The target, the ribonuclease VapC from an unclassified Curtobacterium: MITLDANVMIARFDHHDASHERAVDVLDHHEWEEYLTSAVTLAEALVHPARISAVTKALRDLESLNILVVPVEDDDPVGIAALCARHQLQTPDAVVLHTAITTSDALVTFDTRLARAARAAGFPVIERAPGEPDWGPLIAA

The starting binder, a nanobody: QVQLVESGGGLVQAGGSLRLSCAASGSSFRILRMGWYRQAPGKQRELVAAIISNGSIRYADSVKGRFTLSRDNAKNTVYLQMNSLKPEDTAVYYCNVVSSRRYWGQGTQVTVSS

Predicted structure:
């Protein structure tokens, strides 16, 4: 199970995003994983769709990947605040990292500062698909 | 916040059947996902089957057609019916529940003798 940051979800469903191919590649490599995000992280990803009246489409795109959306509960704020303080994170980044730690095996993000914070917290982070091995002509054919 | 009670493991001969159950309990929680993972000695824990709140069910390819996941919403219980068991199904089976957090059961041993 892996937690998706807002920038990963945005890039996956917007073919004009500079990281679109990166998002497709990383999620294709992890296609057998279950995907999860925070309700707050989803809200972050929906800001642009809301501005252009595309929220219904954005929600259908998320449903097509079976992305689980977890709430923030009243016992989460202490852990979120601790991540903000320890790693100099803004609240949205601390929310998605806290969600990853409490629900998942790794965090997927394209934000290098958040990725560094996840590593400093000792939590696995995925920033891209691994390099592809050379399979030769037989596999490529 | 969520407590899991697993049951139904044991020793069975190849070709036999077992039914695992996992009951989730606790104060005020919304269950988004229930399922089963398994871990054989020296191997990584792998997904066996999971059901999410919209009713979608996912099976590992190795168990598809032999195992059936079902849910009793009134009891917050998930069942794994395991038919046509093989020695390679031998593992510790872990109940897994996701609400606001991920919860694991203590594990139940399933042993399939040839």
């Amino acid at each position: 199970m892996i937690t998706l940051d807002a920038n990963v979800m945005i890039a996956r469903f917007d073919h004009h995003d500079a990281s679109h191919e990166r998002a497709v590649d990383v999620l294709d490599h992890h296609e057998w994983e279950e995907y999860l995000t925070s309700a707050v992280t989803l809200a972050e990803a929906l800001v642009h769709p809301a501005r252009i009246s595309a929220v219904t489409k954005a929600l259908r795109d998320l449903e097509s990947l079976n992305i689980l959306v977890v709430p923030v509960e009243d016992d989460d704020p202490v852990g979120i605040a601790a991540l903000c303080a320890r790693h100099q994170l803004q609240t949205p980044d601390a929310v998605v990292l806290h969600t990853a730690i409490t629900t998942s095996d790794a965090l997927v993000t394209f934000d290098t500062r958040l990725a560094r914070a996840a590593r400093a917290a000792g939590f696995p982070v995925i920033e891209r698909a691994p390099g592809e091995p050379d399979w030769g002509p037989l596999i490529a054919a | 916040q969520v407590q899991l009670v697993e049951s139904g493991g044991g020793l069975v001969q190849a070709g036999g059947s077992l039914r695992l159950s996992c009951a989730a309990s606790g104060s005020s929680f919304r269950i988004l996902r229930m399922g089963w993972y398994r871990q054989a000695p020296g191997k990584q824990r792998e997904l066996v089957a999971a059901i999410i709140s919209n009713g979608s069910i996912r099976y590992a390819d190795s168990v598809k057609g032999r195992f059936t996941l079902s849910r009793d919403n009134a009891k917050n219980t998930v069942y794994l019916q395991m038919n046509s068991l093989k020695p390679e199904d031998t593992a510790v089976y872990y109940c897994n529940v996701v609400s606001s957090r991920r919860y694991w059961g203590q594990g139940t041993q399933v042993t399939v003798s040839s």

The site combines strand residues of the target, including Leu68 and Val70, with its N-terminal Met1 and the acidic side chains of Glu34, Glu73, Asp75, Asp76 and Asp105. Nanobody residues are numbered sequentially, without an antibody scheme. All structures and binding effects here come from computation, not experiment. Each candidate is compared with the reference, the best design so far.

What happens with methionine in place of Ala50 in CDR2 and glutamine in place of Arg102 in CDR3?

Prediction: The candidate is expected to bind much worse. Ala50 only grazes the target's Glu34, while Arg102 forms a salt bridge with Asp105 and hydrogen bonds with the backbone of the target's Thr102 and Thr103. Glutamine gives up that charge, though either change could be responsible.

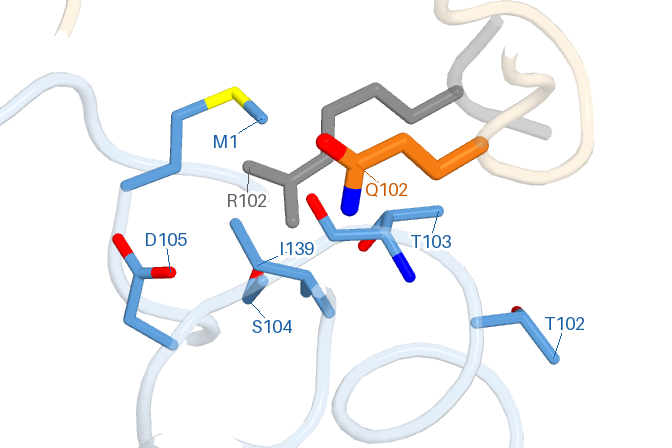
Glutamine in place of Arg102 near the target's Thr102, Thr103 and Asp105, with the old side chain gray, the new one orange and target residues blue. Dashes in these pictures mark polar contacts in a single prediction; some don't hold up in repeat predictions, and the text doesn't count them.

How about lysine in place of Ala50?

Prediction: This is expected to reduce affinity sharply. A positive charge beside the target's Glu34 looks attractive, but the model finds no reliable docking arrangement. There may be little room for more than alanine's methyl group.

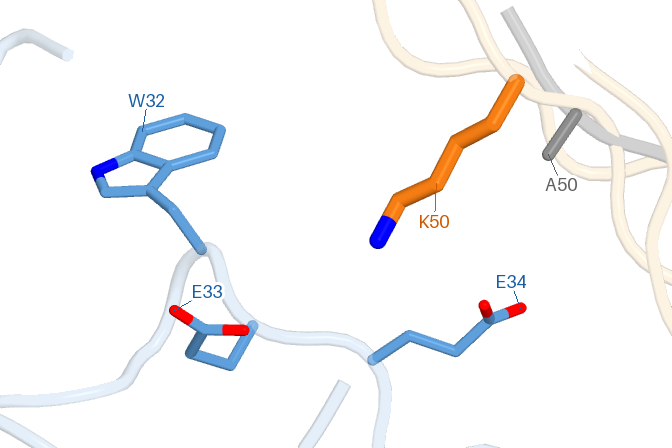
Lysine in place of Ala50, with the target's Trp32, Glu33 and Glu34.

What does glycine in place of Arg33 in CDR1 do?

Prediction: It is predicted to bind far worse. Arg33 rests against the target's Met1, Glu34 and Leu68 and pairs with the charge of Glu34. Glycine removes both packing and charge, so this candidate cannot tell us which matters more.

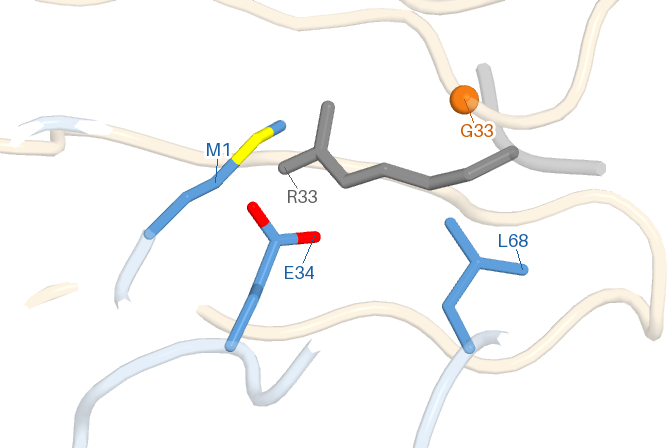
Glycine in place of Arg33, with the target's Met1, Glu34 and Leu68.

What about tyrosine in place of Ala50, with leucine in place of Ser99 in CDR3?

Prediction: The pair comes out far behind in the prediction. Both original residues are small and just brush the target, Ala50 at Glu34 and Ser99 at Val70 and Pro71. Crowding is plausible, but with no dependable model of the complex, its location is uncertain.

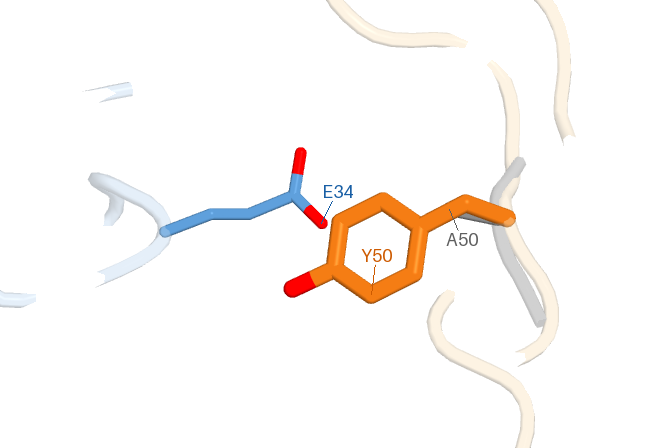
Tyrosine in place of Ala50 beside the target's Glu34, with the candidate laid onto the reference's pose.

Suppose we put tyrosine in place of Leu32 in CDR1 and lysine in place of Asn54 in CDR2?

Prediction: Together they are expected to hurt. Leu32 makes a hydrophobic contact with the target's Val70, and Asn54 lies at the edge of Asn66. An aromatic ring may fit Val70 less well than leucine, although the lysine could also be at fault.

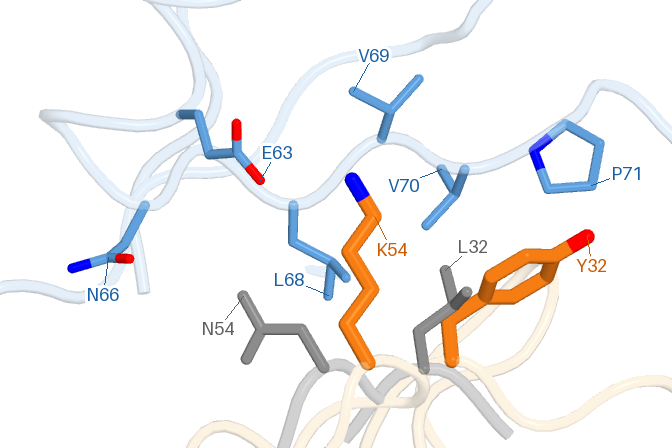
Tyrosine in place of Leu32 and lysine in place of Asn54, with the target's Asn66, Leu68 and Val70.

How does the binder fare with phenylalanine in place of Ile52 in CDR2 and aspartate in place of Arg102?

Prediction: Its computed binding is much weaker. Ile52 sits against the target's Leu68, where phenylalanine adds bulk. Aspartate reverses the charge that paired with the target's Asp105, so repulsion is a likely contributor.

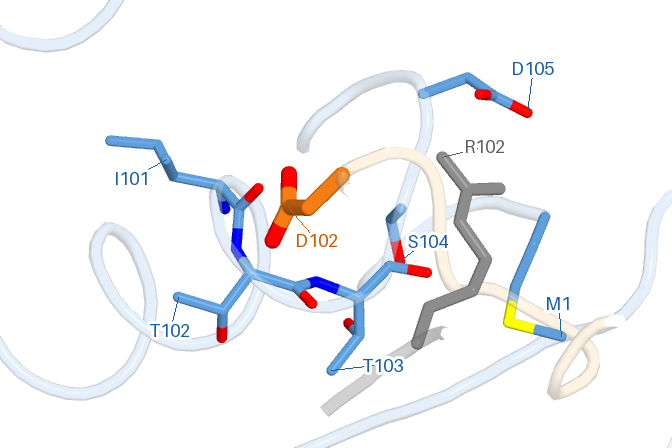
Aspartate in place of Arg102 near the target's Thr103, Ser104 and Asp105, with the candidate laid onto the reference's pose.

What is the effect of leucine in place of Ser100 in CDR3?

Prediction: The change is expected to hurt badly. Ser100 nestles against the target's Pro71 and Glu73, and with leucine the binder has no convincing placement. A larger, nonpolar side chain probably suits this close, partly charged spot poorly.

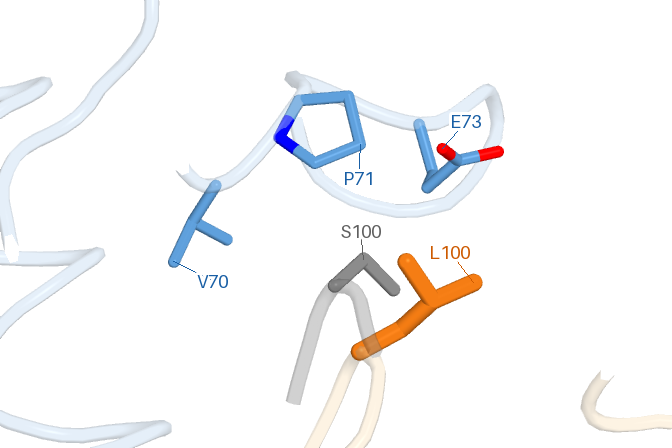
Leucine in place of Ser100, with the target's Val70, Pro71 and Glu73.

And phenylalanine in place of Leu32, with serine in place of Ile52?

Prediction: This candidate is predicted to bind much worse. The original side chains cover the target's Val70 and Leu68, respectively. One becomes a rigid ring and the other small and polar, and either could disturb the fit along this hydrophobic stretch.

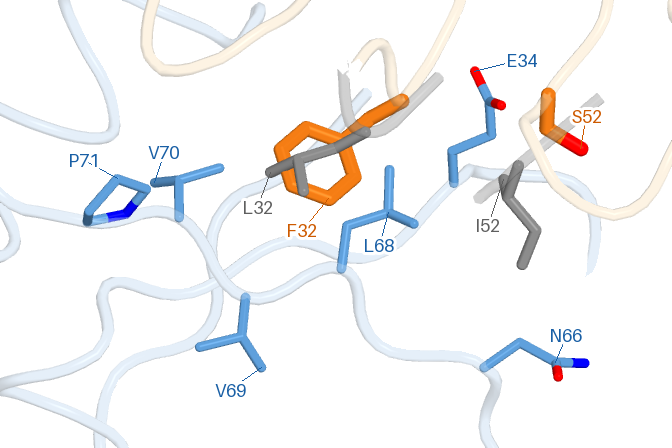
Phenylalanine in place of Leu32 and serine in place of Ile52, with the target's Leu68 and Val70.

What does isoleucine in place of Arg102 do?

Prediction: Expected affinity falls steeply. Isoleucine cannot form the salt bridge to the target's Asp105 or reach as far along Thr103 and Ser104. Since nothing else changes, this is direct computational support for arginine here.

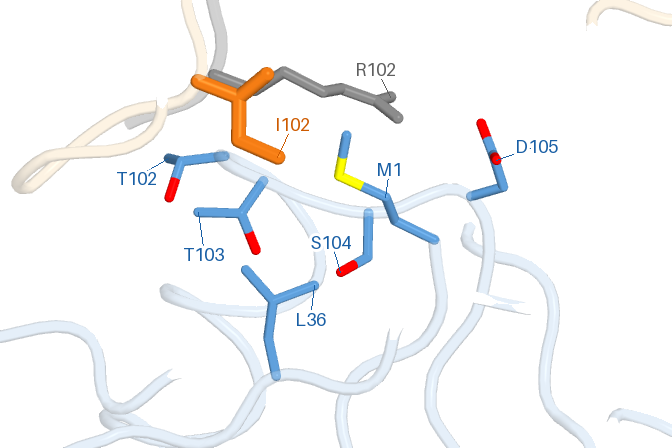
Isoleucine in place of Arg102, with the target's Thr102, Thr103, Ser104 and Asp105.

What about serine in place of Phe29 in CDR1 and threonine in place of Ser99?

Prediction: The candidate is predicted to bind better and becomes the reference. Phe29 has no stable contact with the target, whereas serine's hydroxyl can serve as a donor, and Ser29 hydrogen bonds to Glu73. Thr99 brushes Val70 and Pro71 just as serine did, and the binder's Arg102 picks up a contact with Met1. The new hydrogen bond is an appealing explanation, but neither change is tested alone.

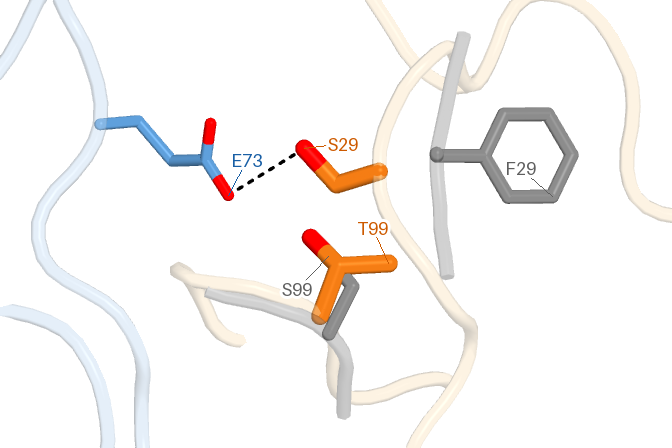
Serine in place of Phe29 and threonine in place of Ser99, with the target's Glu73.

How about isoleucine in place of Ser56 in CDR2?

Prediction: This is expected to enhance affinity, and it is carried forward. Ser56 makes no lasting contact, while isoleucine just reaches the target's Asn66. Meanwhile, the binder's Arg101 loses a hydrogen bond to the backbone of Asp75. These contacts do not readily explain the gain.

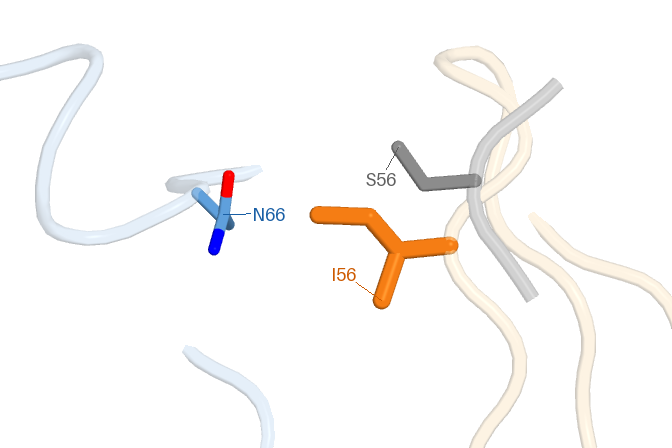
Isoleucine in place of Ser56, with the target's Asn66.

What follows from valine in place of Ala50 and asparagine in place of Arg102?

Prediction: The combination is predicted to bind far worse. Asparagine is too short to reproduce arginine's contacts with the target's Met1, Thr103 and Ser104, and has no charge for Asp105. Valine also adds bulk near Glu34, so the cause is unresolved.

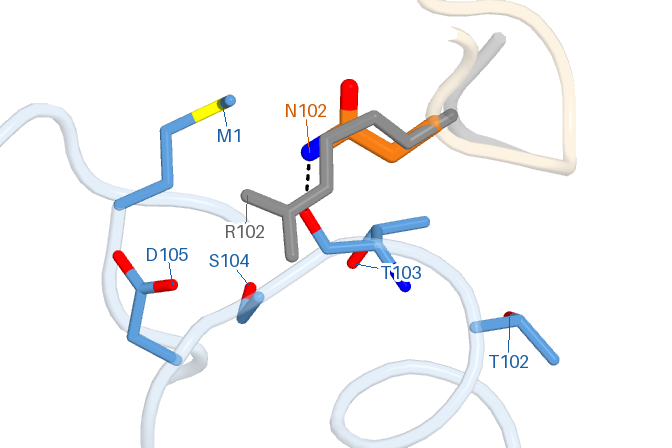
Asparagine in place of Arg102, with the target's Met1, Thr103, Ser104 and Asp105.

What happens with threonine in place of Ile52?

Prediction: Computed binding is essentially unchanged, and the reference keeps isoleucine. Threonine still lies against the target's Leu68, perhaps because it shares isoleucine's branching near the backbone. Elsewhere, the binder's Val98 gains a contact with Thr103, and its Asn54 loses a hydrogen bond that the reference makes to Asn66.

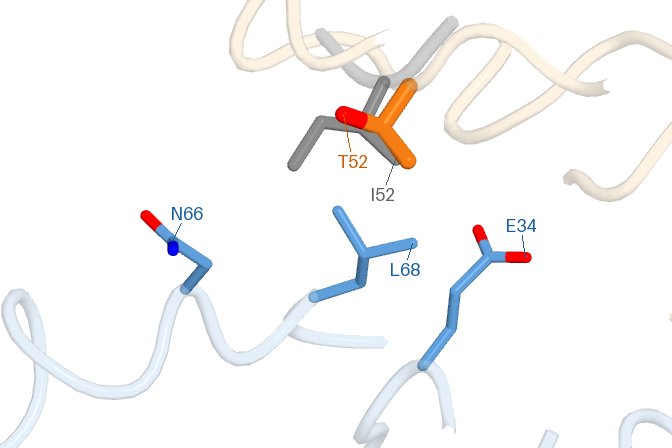
Threonine in place of Ile52, with the target's Glu34, Asn66 and Leu68.

What about glutamine in place of Asn54 and leucine in place of Thr99?

Prediction: This candidate comes out behind in the prediction. The longer glutamine trades the hydrogen bond to the target's Asn66 for glancing contacts with Asn66, Ile67 and Leu68. Leucine gains nothing over threonine at Val70 and Pro71. The lost bond may matter, though the threonine at position 52 also loses it with no net predicted cost.

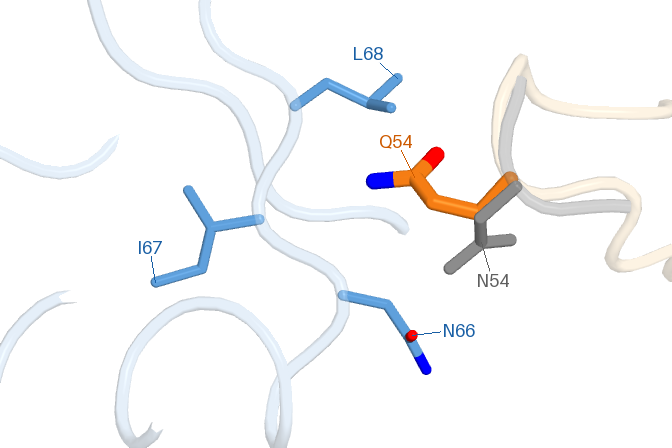
Glutamine in place of Asn54, with the target's Asn66, Ile67 and Leu68.

Suppose we combine tryptophan in place of Leu32 with leucine in place of Thr99?

Prediction: A large loss of affinity is expected. Leu32 fits against the target's Leu68 and Val70 in the reference, and the candidate cannot be docked with confidence. Leu99 still allowed docking in the previous candidate, which casts suspicion on the bulky tryptophan without isolating it.

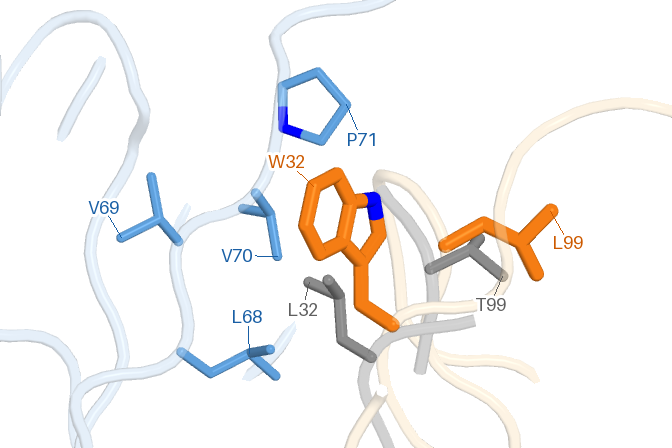
Tryptophan in place of Leu32 and leucine in place of Thr99, with the target's Leu68, Val70 and Pro71.

How do aspartate in place of Val98 in CDR3 and histidine in place of Ser100 fare?

Prediction: They come out well behind in the prediction, by a wide margin. Val98 offers a nonpolar surface to the target's Met1, whereas aspartate brings negative charge to an already acidic site. Histidine may also crowd Pro71 and Glu73.

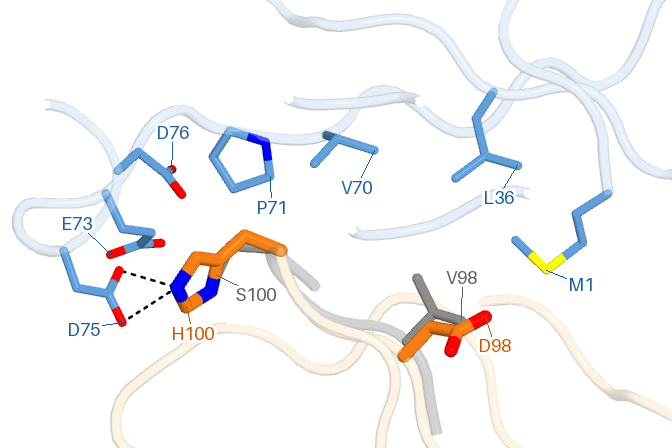
Aspartate in place of Val98 and histidine in place of Ser100, with the target's Met1, Pro71 and Glu73.

What about leucine in place of Arg33 and valine in place of Ser53 in CDR2?

Prediction: The pair is expected to help, and this becomes the reference. Leu33 gives up the salt bridge to the target's Glu34 but lies against Met1, Glu34 and Leu68. Val53, like serine, only skims Leu68.

The binder's Arg58 now pairs with Glu34, while losing a hydrogen bond to the backbone of Glu33. Its Arg101 regains the backbone bond to Asp75, and its Arg102 lets go of Ser104. Set beside the glycine result, this suggests that position 33 needs packing more than charge, at least when another arginine can serve Glu34. The two changes share the credit.

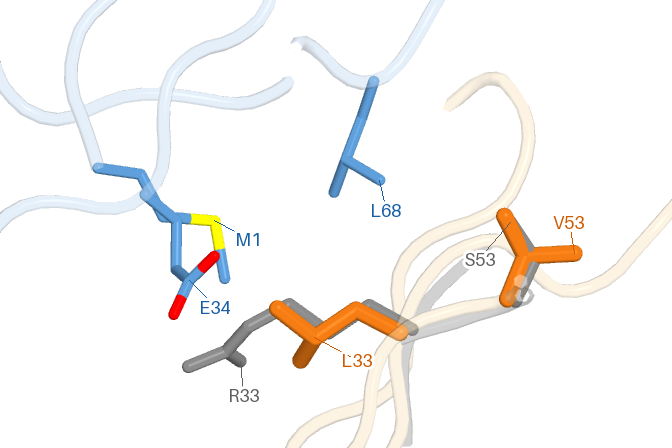
Leucine in place of Arg33 and valine in place of Ser53, with the target's Met1, Glu34 and Leu68.

And valine in place of Ile52, with tyrosine in place of Arg102?

Prediction: The candidate is predicted to bind much worse. Valine shortens a side chain that meets the target's Asn66 and Leu68, and tyrosine removes the charge facing Asp105. Because the similarly sized threonine is tolerated at position 52, losing arginine is the likelier cause.

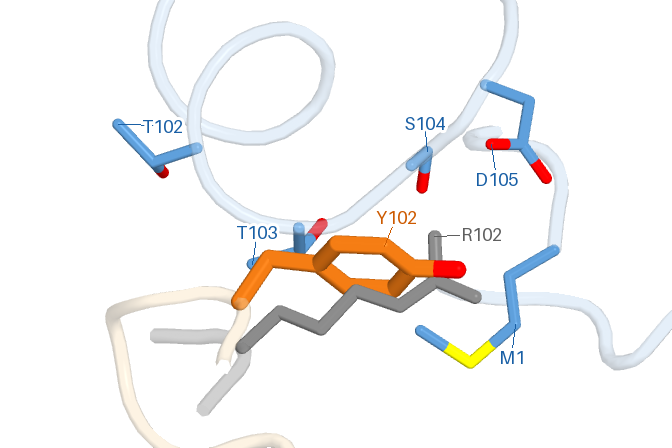
Tyrosine in place of Arg102, with the target's Met1, Thr103 and Asp105.

The best design overall carries Ser29, Leu33, Val53, Ile56 and Thr99. It is predicted to bind far better than the starting nanobody, with moderate confidence in the modelled interface.

Its sequence is: QVQLVESGGGLVQAGGSLRLSCAASGSSSRILLMGWYRQAPGKQRELVAAIIVNGIIRYADSVKGRFTLSRDNAKNTVYLQMNSLKPEDTAVYYCNVVTSRRYWGQGTQVTVSS

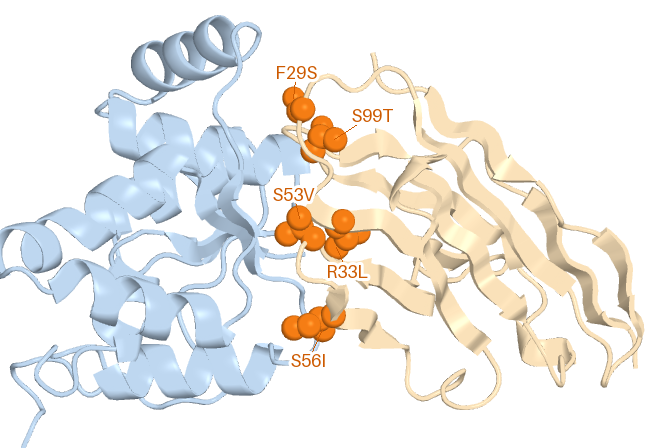
The final complex, with the target pale blue, the binder pale orange and the side chains that differ from the start as orange spheres.

So what does this target want from a binder? The predictions favor an aliphatic core: Leu32, Leu33, Ile52 and Val98 covering the target's Met1, Leu68 and Val70, with threonine acceptable at position 52. Around it, the binder's arginines meet the target's acids, Arg58 at Glu34, Arg101 at Asp75 and Asp76, and Arg102 at Asp105. Arg102 has the strongest support, since every candidate replacing it falls far behind. Short polar side chains complete the modelled interface, with Ser29 bonding to Glu73 and Asn54 to Asn66.

The predictions also favor keeping Ala50 and Ser100 small, and argue against glycine at position 33. Aromatic rings at position 32, leucine at 99 and aspartate at 98 or 102 are worth avoiding too, although each is seen only alongside a second change.